An antibody Fv against a bacterial F420-dependent oxidoreductase

The target, a bacterial TIGR03618 family F420-dependent PPOX class oxidoreductase: MTDPVDTKAKLEAFLAEPRLGTLITRRRDGTPVGVPVWFEWTGTSVEMFASRTSAKVRRVRKNPAASLVVANHIGEYEAWVSFEGAVTVSDQGGIELANRLASRYWDLSDPRNRKELDSWERNPEAFCLLKLTPHRIRTG

The starting Fv: VH: QITLKESGPTLVKPTQTLTLTCTVSGFSLTDYAVNWIRQPPGKALEWLGVIYEDGSKFYNAAFMSRLTITKDNSKNQVVLTMNNMDPVDTATYYCARVDDDDPPYAFAYWGQGTLVTVSS VL: DIQMTQSPSSLSASVGDRVTITCKASQDISSELAWYQQKPGKAPKLLIYDASTRATGVPDRFSGSGYGTDFTFTISSLQPEDIATYFCQQAALMPLTFGQGTKLEIK

Backbone model:
């Protein structure tokens, strides 16, 4: 059994480098849908950005129940975390997070990545902030 | 059976305010967003905006200074209000809905449309 | 805003012909494109969504393809009832935008 400080330290160490998360949401009929996302753990919530027109934003507006699973890369020692909770959608903050996460997940000296981020910055209203507030965190 | 039907005046004078009502049946406005789209005669369709299930809205920036979309869930009505009408606003006005939201914004259900003419 | 450019603006073809219409987006929209049929005095009818998926009840002769900026709509064997205007719509960025249409006539 890990105490709260030990669990927090393990989580922070695991997420010290960028990892893809799998965001699980539900369709109206209850079907679970998993999609890869970039994310930021704030210490209390998981923040993600998405296009305002994306299906995942529509799904969470209708049903906020969601989870995010993050697993080790192949070749790493086995570790994972699952955040279970509810997602809120905010019309502000998405482009700011997109900029932070692009710096974290991409090599911005690569002109293809730079060009893509520039295109996002020309259309900042295209992005929403998704905030998952976990009611349960599981680790392995 | 899912239906949408636009109603309201067919003739308005320049500077007047247009009010159109979309009456829906076969689904609840708490379950689906409704979009407003118009088509000037002989021209491409123009998306005006959307009102979501929770009442939040998103408008085309070209119209947002004079556009308001509201709804009454219990009456199955979505209302478009557009201020300061001009002859260039002459168009057929449609309300529309997706089939489901995967993918979003492919409009499977349309009202029949109502032609609004703006002239003196 | 994303501009959608269709080609051609009009065309005439014979019953049984293969008809091809193209749509070009001013920026990458991945597969977020729909095709509609509109007959005079009627509301648009959704034919294709997600670039290549036929909507329910749409005949097999209608198909779509493409990814990114270049999209193609095809009627494999033109039928008399296919006289209409056809147009594309992108769903990648608000405001949602539409092509100006291709008017299809039978010779």
């Amino acid at each position: 059994m890990t105490d709260p400080v030990d669990t927090k330290a393990k989580l922070e160490a695991f997420l010290a480098e960028p990892r893809l998360g799998t965001l699980i949401t539900r369709r109206r009929d209850g079907t679970p849908v998993g999609v890869p996302v970039w994310f930021e753990w704030t210490g209390t919530s998981v923040e993600m950005f998405a296009s305002r027109t994306s299906a995942k934003v529509r799904r969470v507006r209708k049903n906020p129940a969601a989870s995010l699973v993050v697993a080790n890369h192949i070749g790493e020692y086995e570790a994972w975390v699952s955040f279970e909770g509810a997602v809120t959608v905010s019309d502000q903050g998405g482009i700011e997070l997109a900029n932070r996460l692009a710096s974290r997940y991409w090599d911005l000296s690569d002109p293809r990545n730079r060009k893509e981020l520039d295109s996002w910055e020309r259309n900042p209203e295209a992005f929403c902030l998704l905030k998952l507030t976990p009611h349960r965190i599981r680790t392995g | 059976q899912i239906t949408l039907k636009e109603s309201g005046p067919t003739l308005v004078k320049p500077t007047q305010t247009l009010t159109l009502t979309c009456t829906v049946s076969g689904f609840s406005l708490t379950d689906y967003a409704v979009n407003w789209i118009r088509q000037p005669p002989g021209k491409a369709l123009e998306w005006l905006g959307v009102i979501y299930e929770d009442g939040s809205k998103f408008y085309n920036a070209a119209f947002m200074s004079r556009l308001t979309i509201t709804k009454d869930n219990s009456k199955n009505q979505v209302v478009l209000t557009m201020n300061n009408m001009d002859p260039v606003d002459t168009a057929t006005y449609y309300c529309a809905r997706v089939d489901d939201d995967d993918p979003p914004y492919a409009f499977a259900y349309w009202g029949q449309g109502t032609l609004v003419t703006v002239s003196s | 805003d994303i501009q959608m450019t269709q080609s051609p603006s009009s065309l005439s073809a014979s019953v049984g012909d293969r008809v091809t219409i193209t749509c070009k987006a001013s920026q990458d929209i991945s597969s977020e494109l729909a095709w509609y049929q509109q007959k005079p005095g009627k509301a648009p009818k959704l034919l294709i969504y997600d670039a290549s998926t036929r909507a329910t009840g749409v005949p097999d002769r209608f198909s779509g393809s493409g990814y990114g900026t270049d999209f193609t709509f095809t009627i494999s064997s033109l039928q008399p009832e296919d006289i209409a205007t056809y147009f594309c719509q992108q769903a990648a960025l608000m405001p949602l935008t539409f092509g100006q249409g291709t008017k299809l006539e039978i010779k």

Numbering runs sequentially along each chain rather than by an antibody scheme. Binder residues are marked VH or VL, and unmarked residues are the target's.

One part of the site is basic, with Arg27 and Arg28 beside a helix bearing Arg58, Arg59, Arg61 and Lys62, and it faces the VH loops. The other part, around Ser51, Arg52, Thr53 and the stretch from Asn123 to Phe127, mainly faces CDR-L3. All structures and changes in binding described here are predictions, and none is a measurement. Each step mutates the working design, the best found so far, and is compared with it.

The first step is VH Y52E + D102K + P104D. VH Tyr52 rests against Arg58, VH Asp102 forms salt bridges with Arg27 and Arg59, and VH Pro104 lies on Ala55 and Arg58. Predicted binding is much weaker, and the variant cannot be placed reliably on the target. A lysine facing arginines may be repelled, but the three mutations cannot be judged separately.

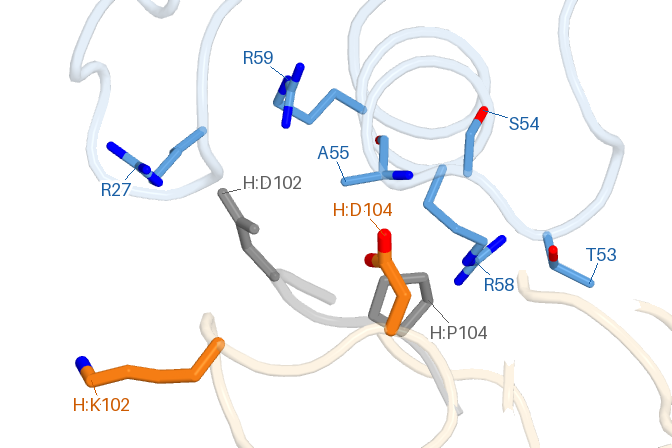
VH P104D + D102K laid onto the earlier pose, with old side chains gray, new ones orange, and target residues including Arg27, Ala55, Arg58 and Arg59 blue. Each close-up shows one of several predicted models, with close polar atoms joined by dashes; the description keeps to bonds found in a majority of the models.

Next, VL M94W replaces a methionine lying against Arg52 and Thr53. Predicted binding is reduced. The tryptophan keeps those contacts, reaches Ala126 and makes a backbone hydrogen bond with Asn123, while VL Leu93 loses touch with Asn123. The larger ring may gain its contacts at some cost to the fit of the loop.

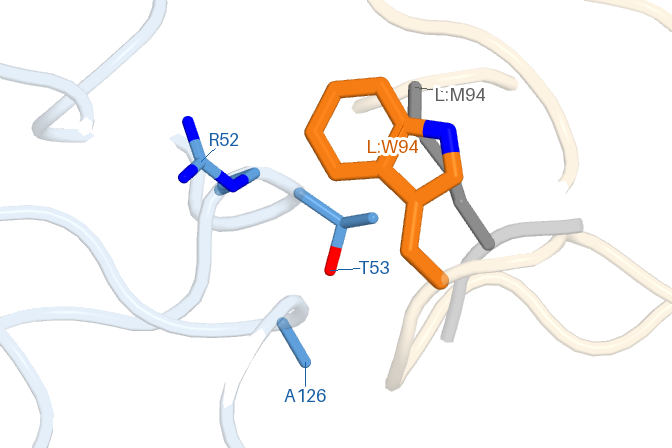
VL M94W with Arg52, Thr53 and Ala126.

VH P104M + VL Q27H + VL A91Y changes the proline over Ala55 and Arg58, a glutamine that grazes Asn123, and an alanine with a backbone hydrogen bond to Thr53. By the model, this variant is far less likely to bind, and no dependable complex emerges. Crowding by the larger residues at VH 104 and VL 91 is plausible, though neither is tested alone.

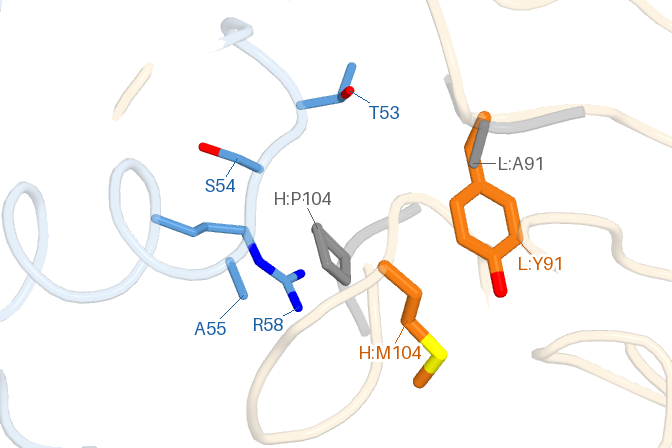
VH P104M + VL A91Y with Thr53, Ser54, Ala55 and Arg58.

VH P103S + VL A91G + VL L93Y also begins from the starting Fv. VH Pro103 has no lasting target contact, VL Ala91 bonds to Thr53, and VL Leu93 sits against Asn123 and Ala126. Predicted binding is improved, and this becomes the working design. VL Tyr93 lies across Ser51, Ala126 and Phe127, and VL Gly91 keeps the bond to Thr53. Arg58 now makes backbone hydrogen bonds with VH Ser103, VH Asp100 and VH Asp101, giving up its contact with VH Tyr52 and its salt bridges to VH Glu53 and VH Asp101. Removing the proline may let CDR-H3 settle around Arg58, and the tyrosine may cover its patch better, but the gain belongs to the set.

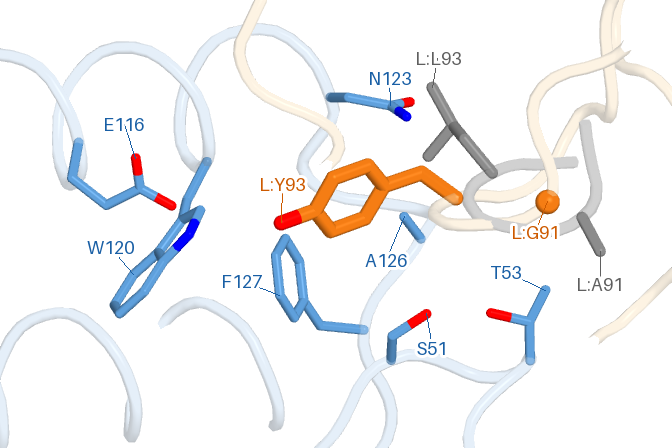
VL L93Y + A91G with target residues including Ser51, Thr53, Asn123, Ala126 and Phe127.

VL Y93S then takes the ring away from Ser51, Ala126 and Phe127. Predicted binding is weaker. The serine hydrogen-bonds to Asn123 instead, and some VH contacts with Arg28 and Lys62 also lapse. This single mutation suggests that the tyrosine matters in its own right, offering a broad surface that a small polar group cannot replace.

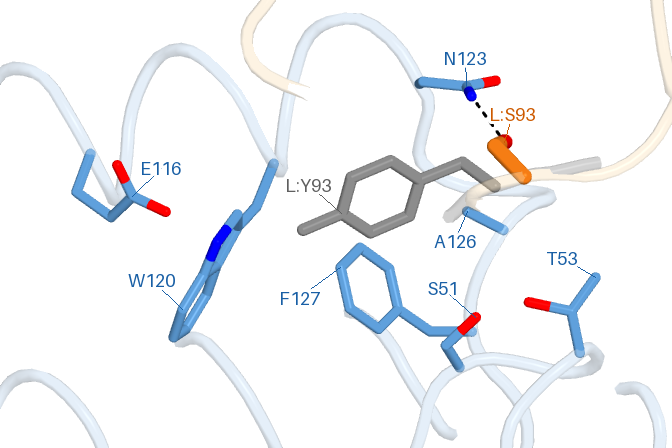
VL Y93S with target residues including Ser51, Asn123, Ala126 and Phe127.

VH Y105R alters a tyrosine that leans on Thr53 and Arg58. Predicted binding is greatly reduced, with no trustworthy placement of the Fv. The likely reason is that the mutation both removes aromatic packing and brings a positive charge close to Arg58.

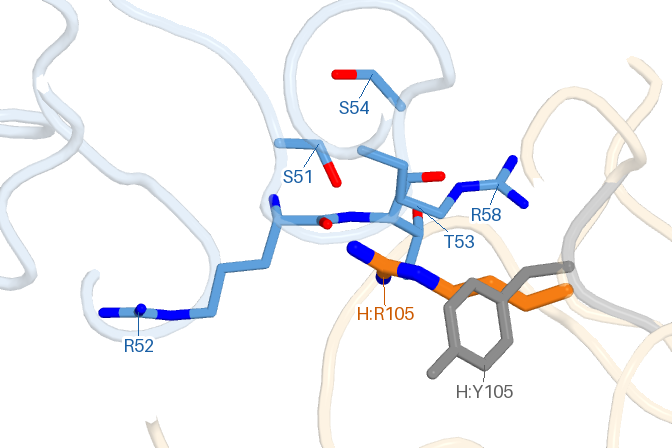
VH Y105R laid onto the earlier pose, near Arg52, Thr53 and Arg58.

VH D31T + Y105K changes the same tyrosine together with VH Asp31, which has a salt bridge to Arg28 and backbone hydrogen bonds with Arg28 and Lys62. The model makes this variant far less likely to bind and gives no reliable contacts. The result agrees with a poor tolerance for positive charge at VH 105, although losing the aspartate may contribute.

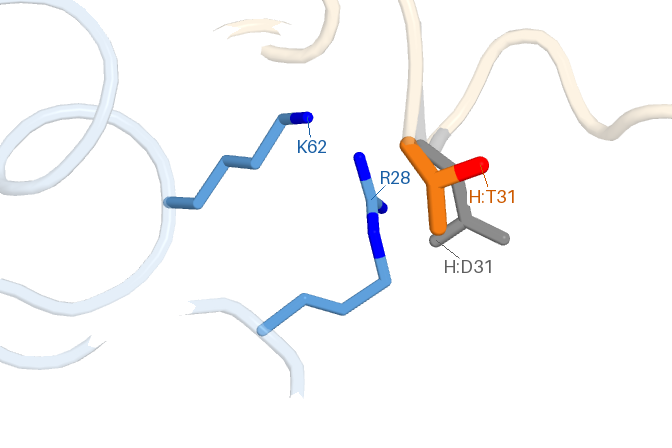
VH D31T laid onto the earlier pose, with Arg28 and Lys62.

In VH D54E + P104T, both original residues make only glancing contact, VH Asp54 with Arg61 and VH Pro104 by now just with Arg58. Predicted binding is stronger, and both mutations are carried forward. VH Glu54 forms a salt bridge with Arg61, while VH Thr104 still only brushes Arg58. Backbone hydrogen bonds from VH Asp31 to Lys62 and from VH Asp101 to Arg58 are lost. Glutamate's extra methylene probably brings the charge within reach, but the threonine could also help by altering the loop.

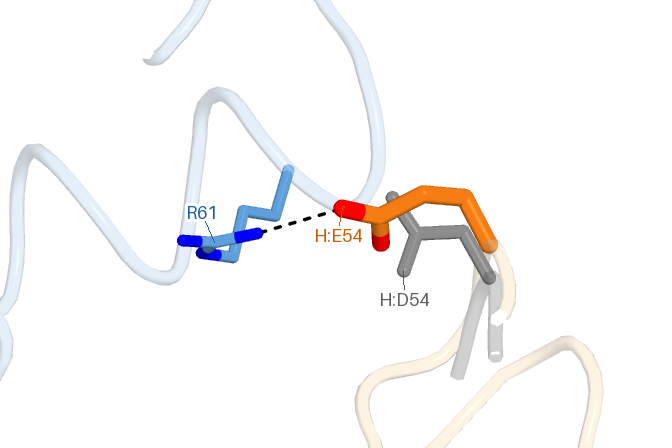
VH D54E with Arg61.

VH F58E replaces a phenylalanine resting on Arg52 and Glu125. Predicted binding is much weaker. The glutamate still lies against Arg52 and forms a salt bridge with it, but also comes close to Asp91. Repulsion there, along with the loss of the ring, probably outweighs the new ion pair. An arginine with acidic neighbours is not necessarily a good partner for another acid.

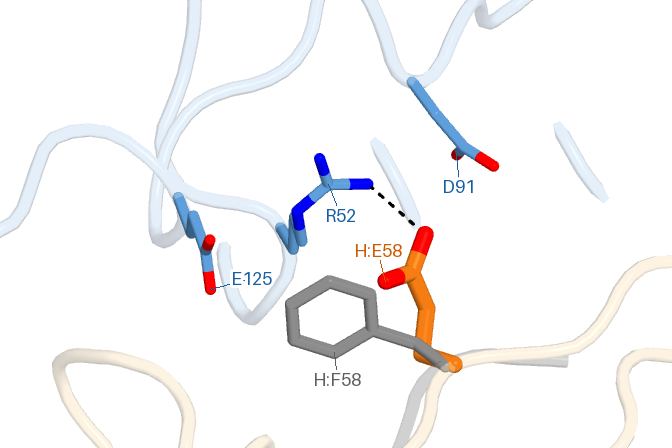
VH F58E with Arg52, Asp91 and Glu125.

VL G91S adds a small side chain where glycine makes a backbone hydrogen bond with Thr53. The variant is less likely to bind, by the model. That bond survives, but CDR-H3 rearranges its contacts with Arg58, and VH Asp101 no longer rests on Arg58 or Lys62. The effect seems indirect, with a side chain here perhaps disturbing the VH loop, which would also fit the earlier variant containing VL Tyr91.

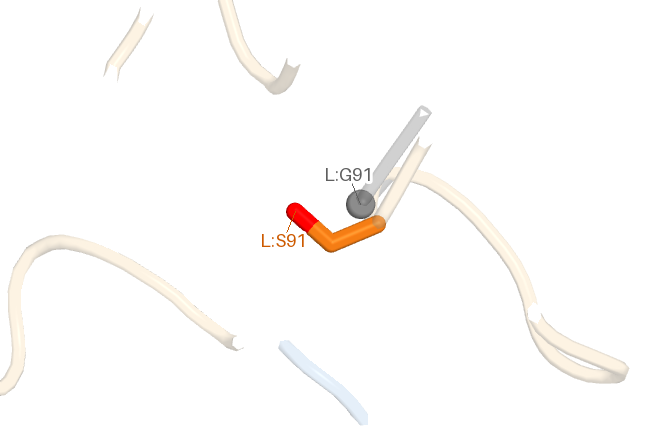
VL G91S, with no target residue close enough to be drawn.

VH D102F exchanges the aspartate that touches Arg27 and pairs with both Arg27 and Arg59. Predicted binding is essentially unchanged, and the working design keeps the aspartate. The phenylalanine loses those salt bridges but makes a backbone hydrogen bond with Arg58, and among other shifts VH Asp100 gains a salt bridge to Lys62. This acid-rich loop appears able to compensate, so a conspicuous ion pair need not be essential.

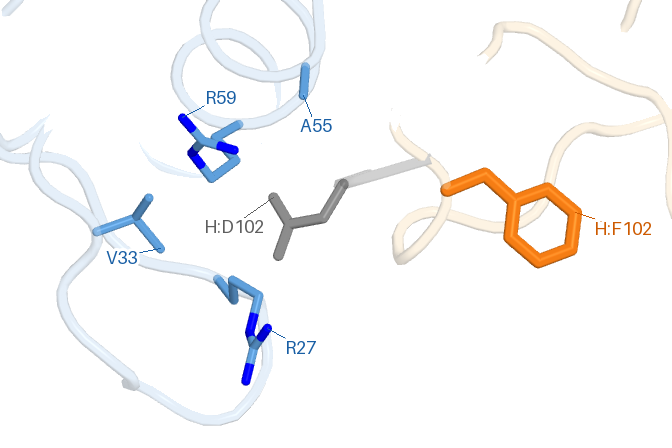
VH D102F with Arg27, Val33, Ala55 and Arg59.

The next step is VH D31V + VH S103Q + VL L96Q. VH Asp31 holds Arg28 by a salt bridge and a backbone hydrogen bond, VH Ser103 has a backbone bond with Arg58, and VL Leu96 just reaches Thr53. Predicted binding is sharply reduced. With no reliable structure for the complex, the contacts cannot say which mutation is responsible.

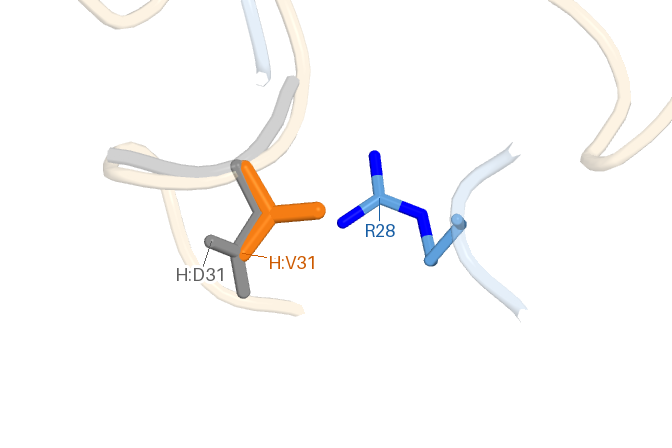
VH D31V laid onto the earlier pose, with Arg28.

VL L96R changes only the leucine at the edge of Thr53. By the model, the variant is far less likely to bind, and its position on the target is uncertain. This part of CDR-L3 usually lies near the junction of VH and VL, where a long charged side chain could disturb loop packing. A positive charge may also suit this basic site poorly.

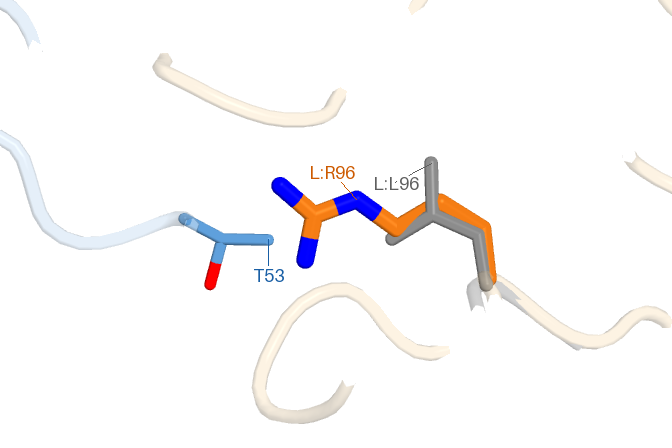
VL L96R laid onto the earlier pose, with Thr53.

VH Y32E replaces a tyrosine that hydrogen-bonds to Arg28 and lies against Arg28 and Lys62. Predicted binding is improved, and the mutation joins the working design. VH Glu32 forms salt bridges with both residues, while VH Asp31 gives up its own to Arg28, and VH Asp101 regains its backbone bond with Arg58. A carboxylate between two positive groups probably complements this spot better than the ring does.

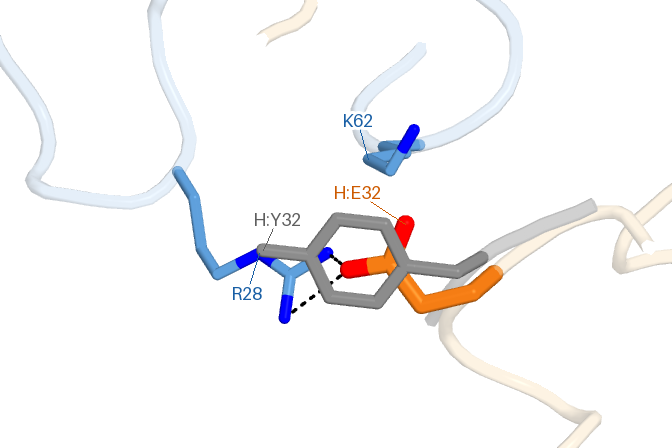
VH Y32E with Arg28 and Lys62.

VL L96S shortens the leucine that lightly touches Thr53. Predicted binding is weaker. The serine has no persistent target contact. VH Glu53 loses its packing against Lys62, as VH Asp101 does against Arg58, and a backbone bond with Asn123 passes from VL Asp1 to VL Met94. Taken with the arginine and glutamine variants, this suggests that the leucine acts as a hydrophobic support for the binding loops.

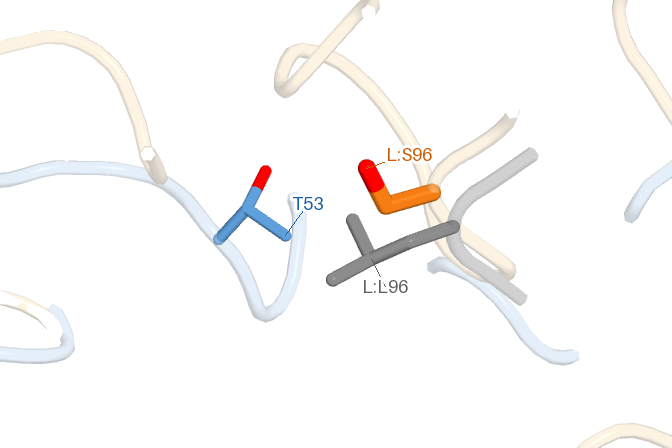
VL L96S with Thr53.

The best design overall carries VH Y32E + D54E + P103S + P104T and VL A91G + L93Y. Its predicted binding is much stronger than that of the starting Fv, and its interface is modelled with confidence.

The final Fv: VH: QITLKESGPTLVKPTQTLTLTCTVSGFSLTDEAVNWIRQPPGKALEWLGVIYEEGSKFYNAAFMSRLTITKDNSKNQVVLTMNNMDPVDTATYYCARVDDDDSTYAFAYWGQGTLVTVSS VL: DIQMTQSPSSLSASVGDRVTITCKASQDISSELAWYQQKPGKAPKLLIYDASTRATGVPDRFSGSGYGTDFTFTISSLQPEDIATYFCQQGAYMPLTFGQGTKLEIK

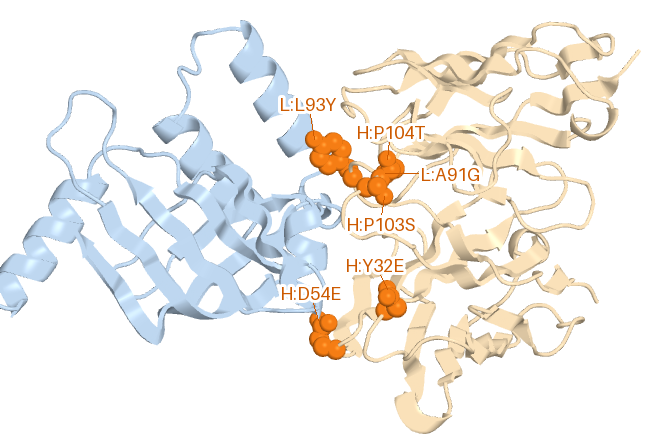
The whole final complex, with the target pale blue, the binder pale orange and the side chains that differ from the start as orange spheres.

Against this target, the predictions favor acidic side chains placed to reach the basic patch: glutamate at VH 32 between Arg28 and Lys62, acids at VH 53 and VH 101 beside Lys62, and probably glutamate at VH 54 for Arg61. Arg58 is held by backbone hydrogen bonds with CDR-H3, where serine and threonine at VH 103 and VH 104 are supported only as parts of combined mutations. VH 102 accepts either aspartate or phenylalanine.

Elsewhere the predictions favor packing, with aromatic rings at VH 58 against Arg52 and Glu125, at VH 105 against Thr53 and Arg58, and at VL 93 against Ser51, Ala126 and Phe127. Near Thr53 they prefer glycine at VL 91, methionine over tryptophan at VL 94, and leucine at VL 96. They argue against positive charge at VH 105, an acid at VH 58 close to Asp91, added bulk at VL 91, and polar or charged replacements at VL 96.